# Reading the interface of a CcdB minibinder, swap by swap

The starting design is an 85-residue minibinder with three helices, modelled against CcdB, a toxin from Pseudomonadota. Every structure and every judgment about binding here comes from computation, not from experiment.

Target sequence: MARFDIYPNPIEPDRADFPFVLEIQSDLLYQFAERVCVPLARPGAFPGMTARFNPAIVVSHHTVHLHPLGIAVFLQSELRQSCNSAKAQMLEIETALDMLLRGY

Starting design: MRDLLLEYALKGVRLARTSKSDEELRAELERATREFIRAFRREAARSGSALDPEETEYIVSYFERNFERTLDNFRRLRRLLRAEQ

Computed backbone of the complex, before any changes:
Amino acid sequence: MARFDIYPNPIEPDRADFPFVLEIQSDLLYQFAERVCVPLARPGAFPGMTARFNPAIVVSHHTVHLHPLGIAVFLQSELRQSCNSAKAQMLEIETALDMLLRGY
Amino acid sequence: MRDLLLEYALKGVRLARTSKSDEELRAELERATREFIRAFRREAARSGSALDPEETEYIVSYFERNFERTLDNFRRLRRLLRAEQ
Repeated sequence: MARFDIYPNPIEPDRADFPFVLEIQSDLLYQFAERVCVPLARPGAFPGMTARFNPAIVVSHHTVHLHPLGIAVFLQSELRQSCNSAKAQMLEIETALDMLLRGY
Repeated sequence: MRDLLLEYALKGVRLARTSKSDEELRAELERATREFIRAFRREAARSGSALDPEETEYIVSYFERNFERTLDNFRRLRRLLRAEQ
């Protein structure tokens, strides 16, 4: 498991609007079981999506949007085989997270 | 600098691991959420903040309106962690 790895969303009812989750924290700060993730939303999953807070990420030919306010924690055992990585878009993701996560 | 949202999520993990009941988890998470919102408002109000007041209130309102979903996610985590013992 690596930072910015993308997994199918473990929460089945959420998958229609949030098909994937993005790992944003390595396990350096946890017991190995917990992973902090941010959902990836399909276009139109909720009103008020903006490029500023919800940058686009391409996953296997699909465009999805980062949803940092939906931050969640999963056990490693819930995260199936990684289906992609957003590492190539790291700077854009970090910019959106810094806006919402750092507090200045 | 601390990542306020990340720290809030990590606090939720600690509460899921340590709370003795769903009721205790709810009470502790309510306190953690209020503390997070207070800290977030303080940082968003600082000179040089990237967020304007409307953006700040959108974010605060999101966490207030979605508290029950956040609680349900950490209840789920607590249940899974206890099943592994």

Residues belong to the binder unless marked as the target's. Helices 1 and 3 make most of the contact. On helix 1, L5, L6, A9 and V13 cover a largely hydrophobic surface that includes target V36, I71, V73 and L101, while R17 forms a salt bridge with target E34.

On helix 3, I59, Y62 and F63 gather around target L69, and F74, L77, L80 and L81 cover target V73 and L75. Salt bridges flank these patches, joining E55 to target R52 and R76 to target E78. This design is the first incumbent, the best so far, against which a mutant is judged.

## 1. E43D, A50G and L80F

E43 has no steady partner. Loop residue A50 rests on target Y104 and hydrogen-bonds through its backbone to target R52, while L80 lies against target L75 and E78.

With these swaps installed, the mutant is predicted to be an equivalent binder, and the incumbent stays. G50 keeps the backbone bond but loses target Y104. F80 meets the same partners as leucine, and N73 gains contact with target A72 and V73. Small gains and losses may cancel.

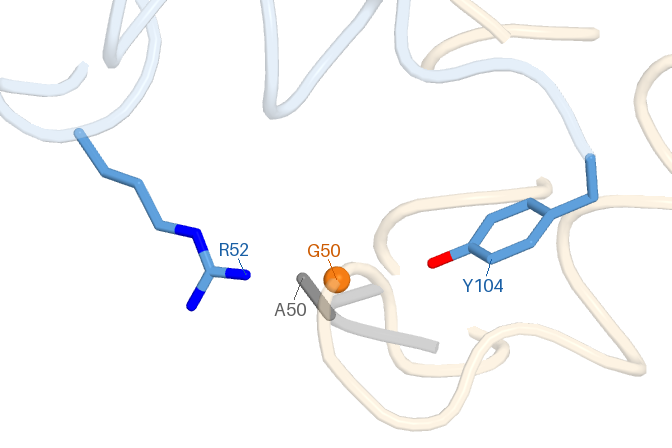
A50G beside target R52 and Y104, with the old side chain in gray, the new in orange and target residues in blue. Only one of the repeated predictions is pictured each time, with dashes for its possible hydrogen bonds; the text follows the consensus of the predictions, so the two can differ.

## 2. L6I and L10F

On helix 1, L6 touches target Q25 and V36, and L10 grazes target V36.

Once both swaps are made, the modelled interaction is preserved at the incumbent's level, so neither is kept. I6 has no steady partner, F10 only brushes target L29, and A9 leaves target I71. The lost contacts probably contribute little.

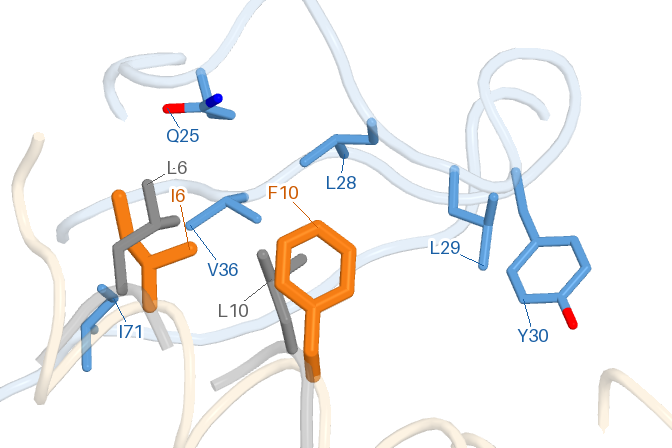
L6I and L10F near target Q25, L29, V36 and I71.

## 3. D3F and L10R

D3, in the opening loop, touches target L101 and sits near the like charge of target D98. L10 skims target V36.

If this pair is introduced, the computed verdict for binding is no change. F3 still meets target L101, and R10 hydrogen-bonds to target Q25, but L6 and A9 lose target V36 and I71, respectively. Those losses may offset any relief of charge repulsion.

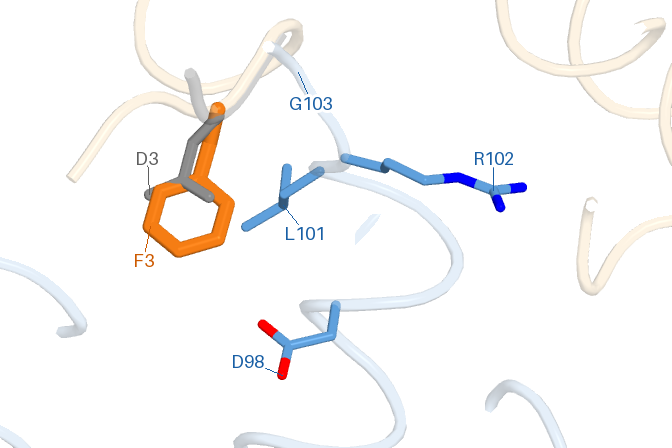
D3F with target D98, L101, R102 and G103.

## 4. M1S and E43Q

M1, at the start of the chain, leans on target R102. E43, on helix 2, makes no lasting contact.

With M1S and E43Q installed, the mutant is predicted to be a superior binder and becomes the incumbent. S1 touches target Y104, and Q43 hydrogen-bonds to the backbone of target R102. F40 and the backbone of A44 engage target G103, and Y58 reaches target F53, although A9 and A50 lose their packing. A neutral amide can donate a hydrogen bond to backbone where glutamate cannot, which may suit the target's C-terminal tail. Neither swap is tested alone, however.

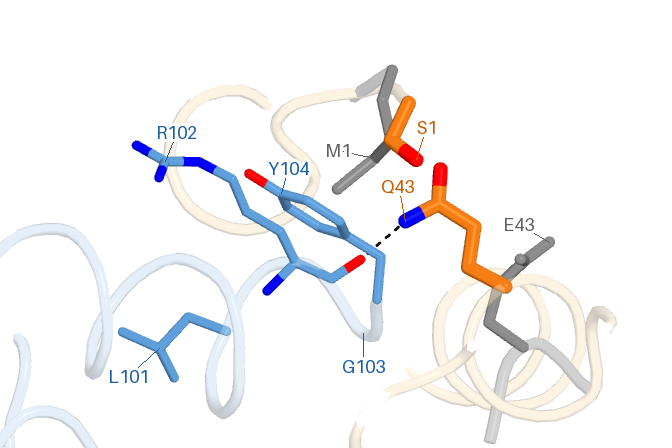
E43Q and M1S around target L101, R102, G103 and Y104.

## 5. F36W, F74W and L80M

F36, on helix 2, brushes target L101. On helix 3, F74 covers target V73, and L80 meets target L75 and E78.

Once these swaps are made, the predicted interaction is undermined, and the mutant is dropped. W74 and M80 keep the old partners, but both W36 and L5 lose their contact through packing with target L101. The larger tryptophans may disturb how the helices fit together, though no single swap can be blamed.

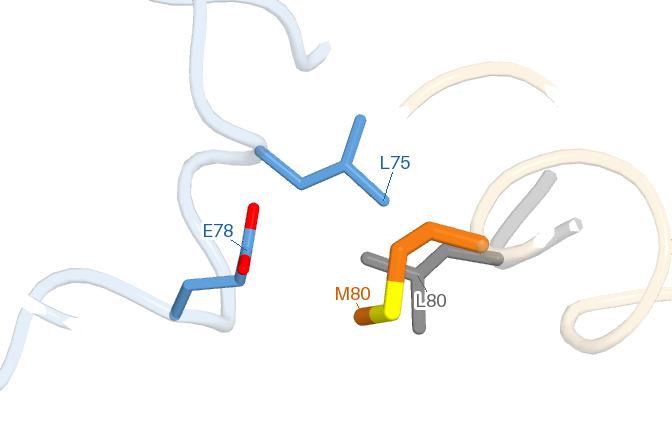
L80M beside target L75 and E78.

## 6. R2E and S49W

Both loop residues make only glancing contact, R2 with target R102 and S49 with target G103 and Y104.

If R2E and S49W are introduced, the expected result is no change in binding. E2 stays peripheral, W49 settles against target R102 and G103, and Y58 reaches target L69. Meanwhile F40, Q43 and A44 give up their recently gained tail contacts, so one grip seems to replace another.

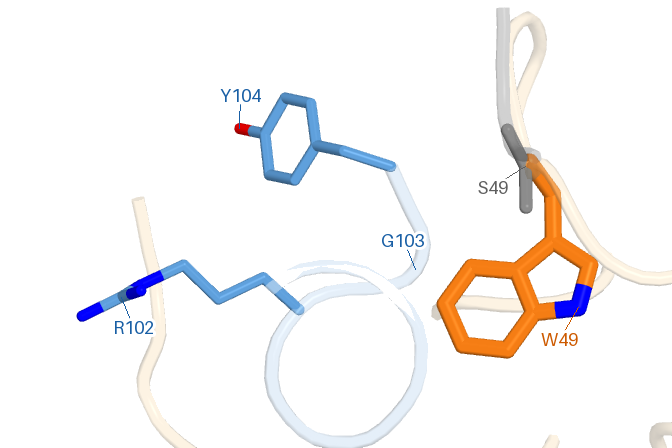
S49W with target R102, G103 and Y104.

## 7. R2M, R46I and N73Y

R2 grazes target R102, and loop residue R46 has no steady partner. N73, on helix 3, touches target A72 and hydrogen-bonds to the backbone of target V73.

With these swaps installed, the mutant is predicted to be an inferior binder. Y73 retains both interactions and adds target I11, while M2 and I46 offer little contact. F40 and A44 lose target G103, and L51 loses target M99. The contacts do not clearly identify a cause.

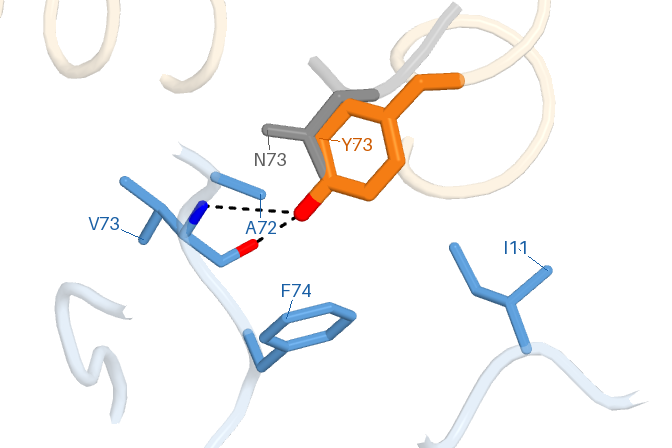
N73Y among target I11, A72, V73 and F74.

## 8. R76A and E84R

On helix 3, R76 lies against target I11 and forms a salt bridge with target E78. E84 skims target L75 and S77.

Once both swaps are made, the computed interaction is preserved. A76 loses both partners, R84 only brushes target A33 and L75, and A9 regains target I71. The salt bridge appears dispensable here. F40, A44 and L51 shed the same contacts as in mutant 7, so those losses alone are a poor explanation for that setback.

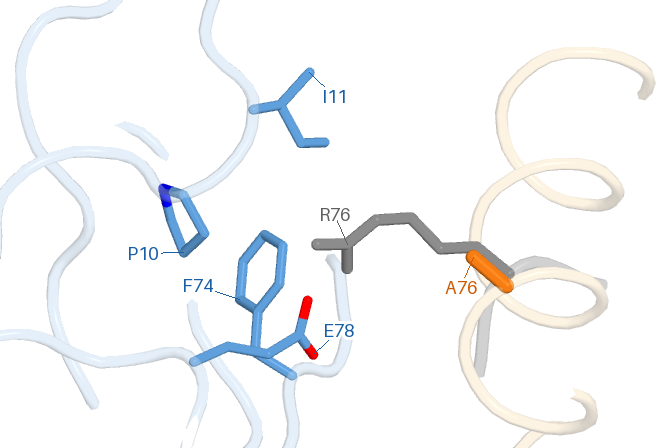
R76A near target P10, I11, F74 and E78.

## 9. S1G and E28G

S1 rests on target Y104, while E28, on helix 2, has no lasting target contact.

If the two glycines are introduced, the modelled verdict is no change. G1 hydrogen-bonds through its backbone to target Y104, and A9 regains target I71. These may compensate as F40 and A44 leave target G103 and Y58 leaves target F53. The serine side chain seems unnecessary.

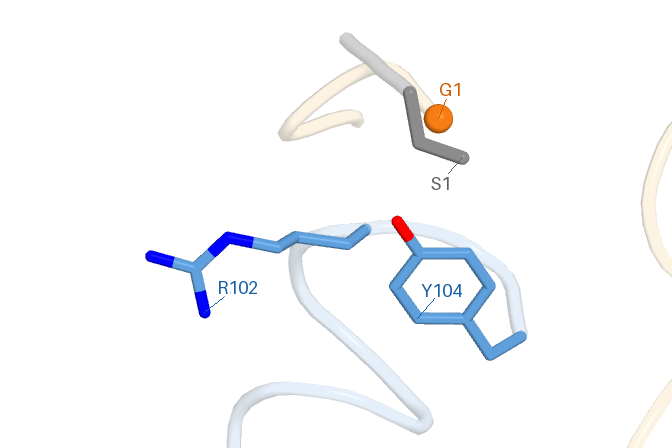
S1G beside target R102 and Y104.

## 10. F40L, Y58G and I59V

F40, on helix 2, spreads across target L100 through G103. On helix 3, Y58 meets target F53, and I59 touches target L69 and L100.

With all three installed, the mutant is expected to be an inferior binder. L40 only grazes target L100 and L101, G58 has no partner, and V59 keeps target L69 but loses target L100. Shrinking these side chains together probably leaves a hydrophobic patch poorly covered.

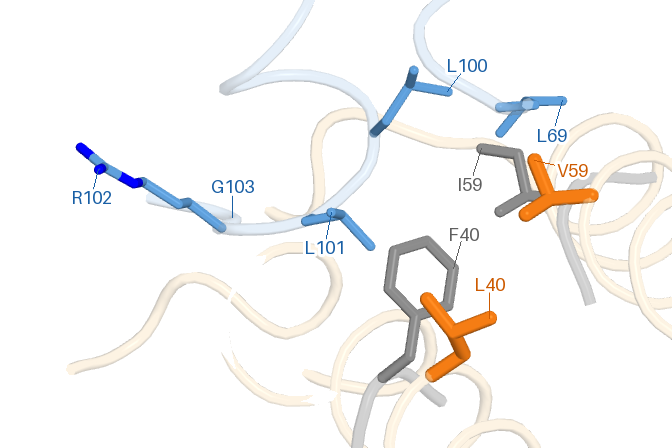
F40L and I59V with target L69 and L100 through G103.

## 11. S1I and E55F

S1 touches target Y104. E55, early in helix 3, pairs with target R52 and lies against target F53.

Once these swaps are made, the predicted interaction is severely undermined. F55 still touches target F53 but cannot form the salt bridge, and I1 has no steady partner. F40, A44 and Y58 lose contacts too, but mutant 9 tolerates those same losses. Leaving target R52 without its countercharge is a likely cause, although S1I may contribute.

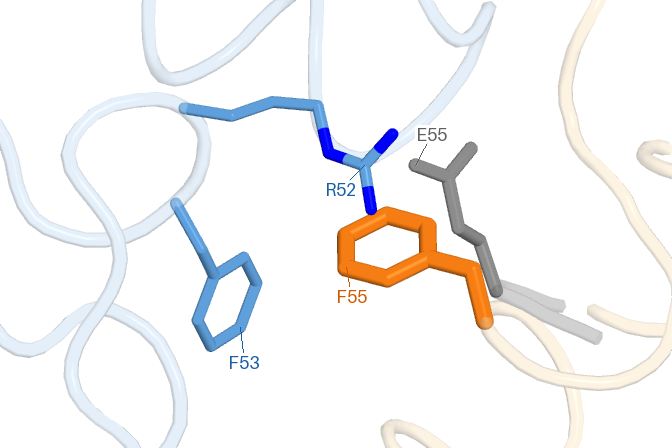
E55F beside target R52 and F53.

## 12. D3R, L5Y and E84L

In the incumbent, D3 forms a salt bridge with target R102. L5, on helix 1, nestles against target I71 and L101 and shares a backbone hydrogen bond with the latter. E84 brushes target L75 and S77.

If these swaps are introduced, the computed verdict is a large impairment. R3 loses the bridge, and L84 remains marginal. Y5 keeps both hydrophobic partners but hydrogen-bonds to the backbone of target L69 instead. A positive charge near target R102, a bulkier residue at position 5, or both could be responsible.

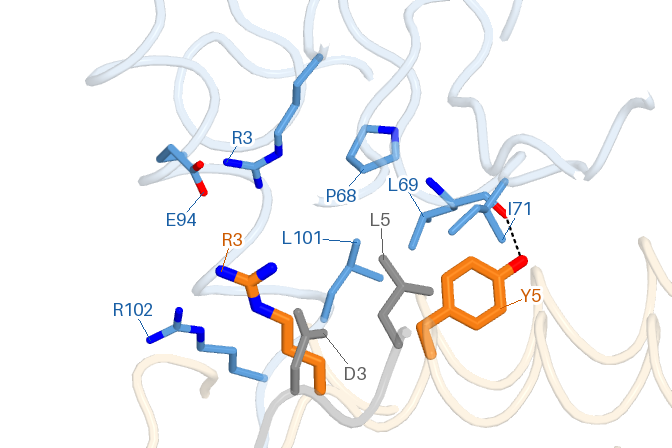
L5Y and D3R near target L69, I71, L101 and R102.

## 13. S47P, N73K and L80N

Loop residue S47 has no steady partner. N73 engages target A72 and the backbone of target V73, and L80 rests on target L75 and E78.

With these swaps installed, the mutant is predicted to be a superior binder, and all three pass into the new incumbent. K73 lies along target I11 and hydrogen-bonds to the backbone of target G70. N80 keeps target L75 and hydrogen-bonds to target E78. Q43 shifts its bond to the backbone of target L101, A9 and E84 gain packing, and F40 and A44 release target G103.

Lysine's reach and asparagine's amide may suit this partly polar surface, while P47, which has no steady target contact, could stiffen its loop. Their contributions cannot be separated.

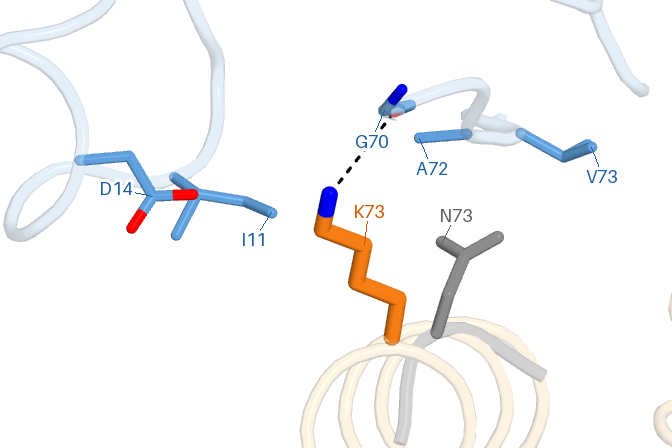
N73K among target I11, D14, G70, A72 and V73.

## 14. Y8W and E55D

Y8, on helix 1, has no lasting contact. E55 pairs with target R52 and touches target F53.

Once both swaps are made, the modelled interaction is preserved, and the incumbent stays. D55 keeps both partners. W8 reaches target I71, but K73 loses its hydrogen bond and F74 leaves target V73. Set beside mutant 11, this suggests that charge matters more than length at position 55.

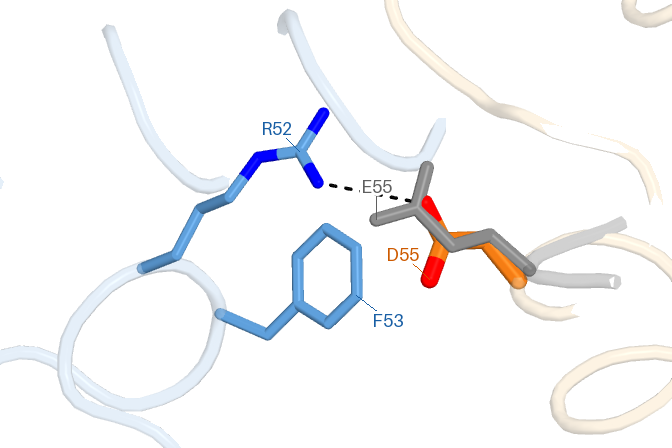
E55D beside target R52 and F53.

## 15. S49H and A50Q

S49 skims target G103 and Y104. A50 touches target Y104, and its backbone hydrogen-bonds to target R52 and G103.

If these loop swaps are introduced, the predicted verdict is no change. H49 settles on target G103, and Q50 keeps alanine's interactions while adding a bond to the backbone of target Y104. F74 and N80 lose their packing against target V73 and L75, perhaps cancelling the gain.

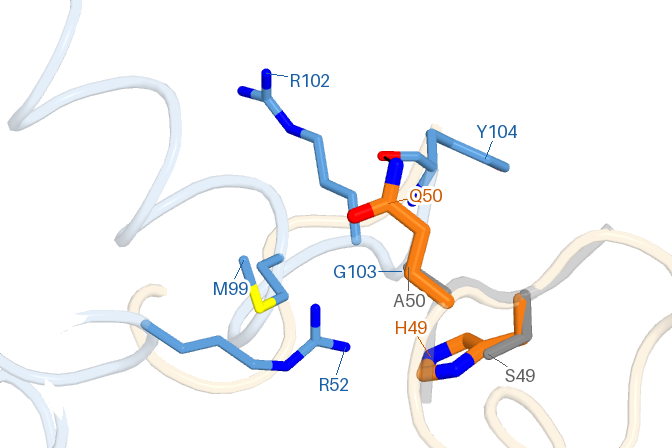
A50Q and S49H near target R52, G103 and Y104.

## 16. Y8W, R34E and E55D

Neither Y8 nor R34, on helix 2, has a steady target partner. E55 engages target R52 and F53.

With all three installed, the mutant is computed to be an equivalent binder and is not kept. The contacts change as in mutant 14, and the binder's new E34 finds no partner, so charge at that position appears to matter little.

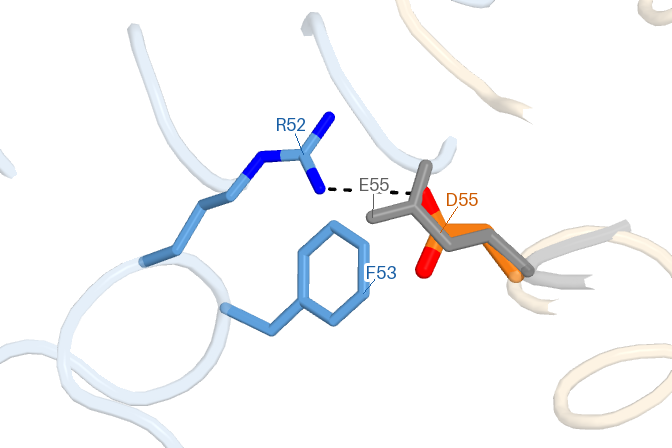
E55D with target R52 and F53.

## The final design and what CcdB wants

The best design is mutant 13, which carries M1S, E43Q, S47P, N73K and L80N. It is predicted to bind far better than the start, with a confidently modelled interface.

Final design: SRDLLLEYALKGVRLARTSKSDEELRAELERATREFIRAFRRQAARPGSALDPEETEYIVSYFERNFERTLDKFRRLRRNLRAEQ

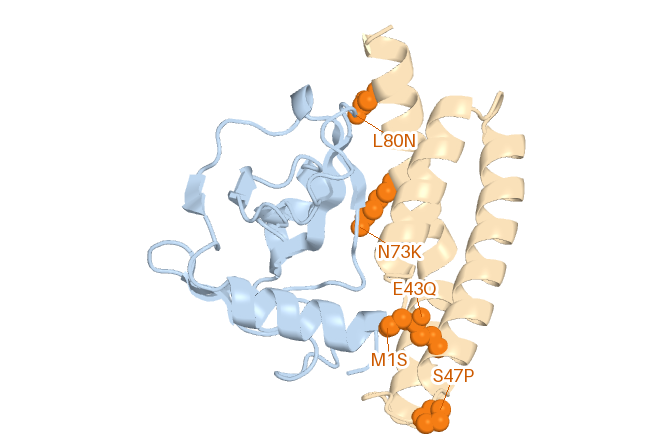
The final complex, with the target in pale blue, the binder in pale orange and side chains that differ from the start as orange spheres.

The predictions favor a broad hydrophobic contact: L5, A9 and V13 against target I71, V73 and L101; F40, I59, Y62 and F63 over target L69 and L100; and F74, L77 and L81 on target V73 and L75. Around it, they favor an acidic residue at position 55, facing target R52. The favored combinations also place a small residue at position 1, proline at 47, and hydrogen-bond donors at 43, 73 and 80, where they can reach target backbone or target E78.

The combinations to avoid, by the same predictions, remove the acid at 55, shrink 40, 58 and 59 together, pair arginine at 3 with tyrosine at 5, or put tryptophans at 36 and 74. Because every mutant combines swaps, these preferences remain inferences about individual positions.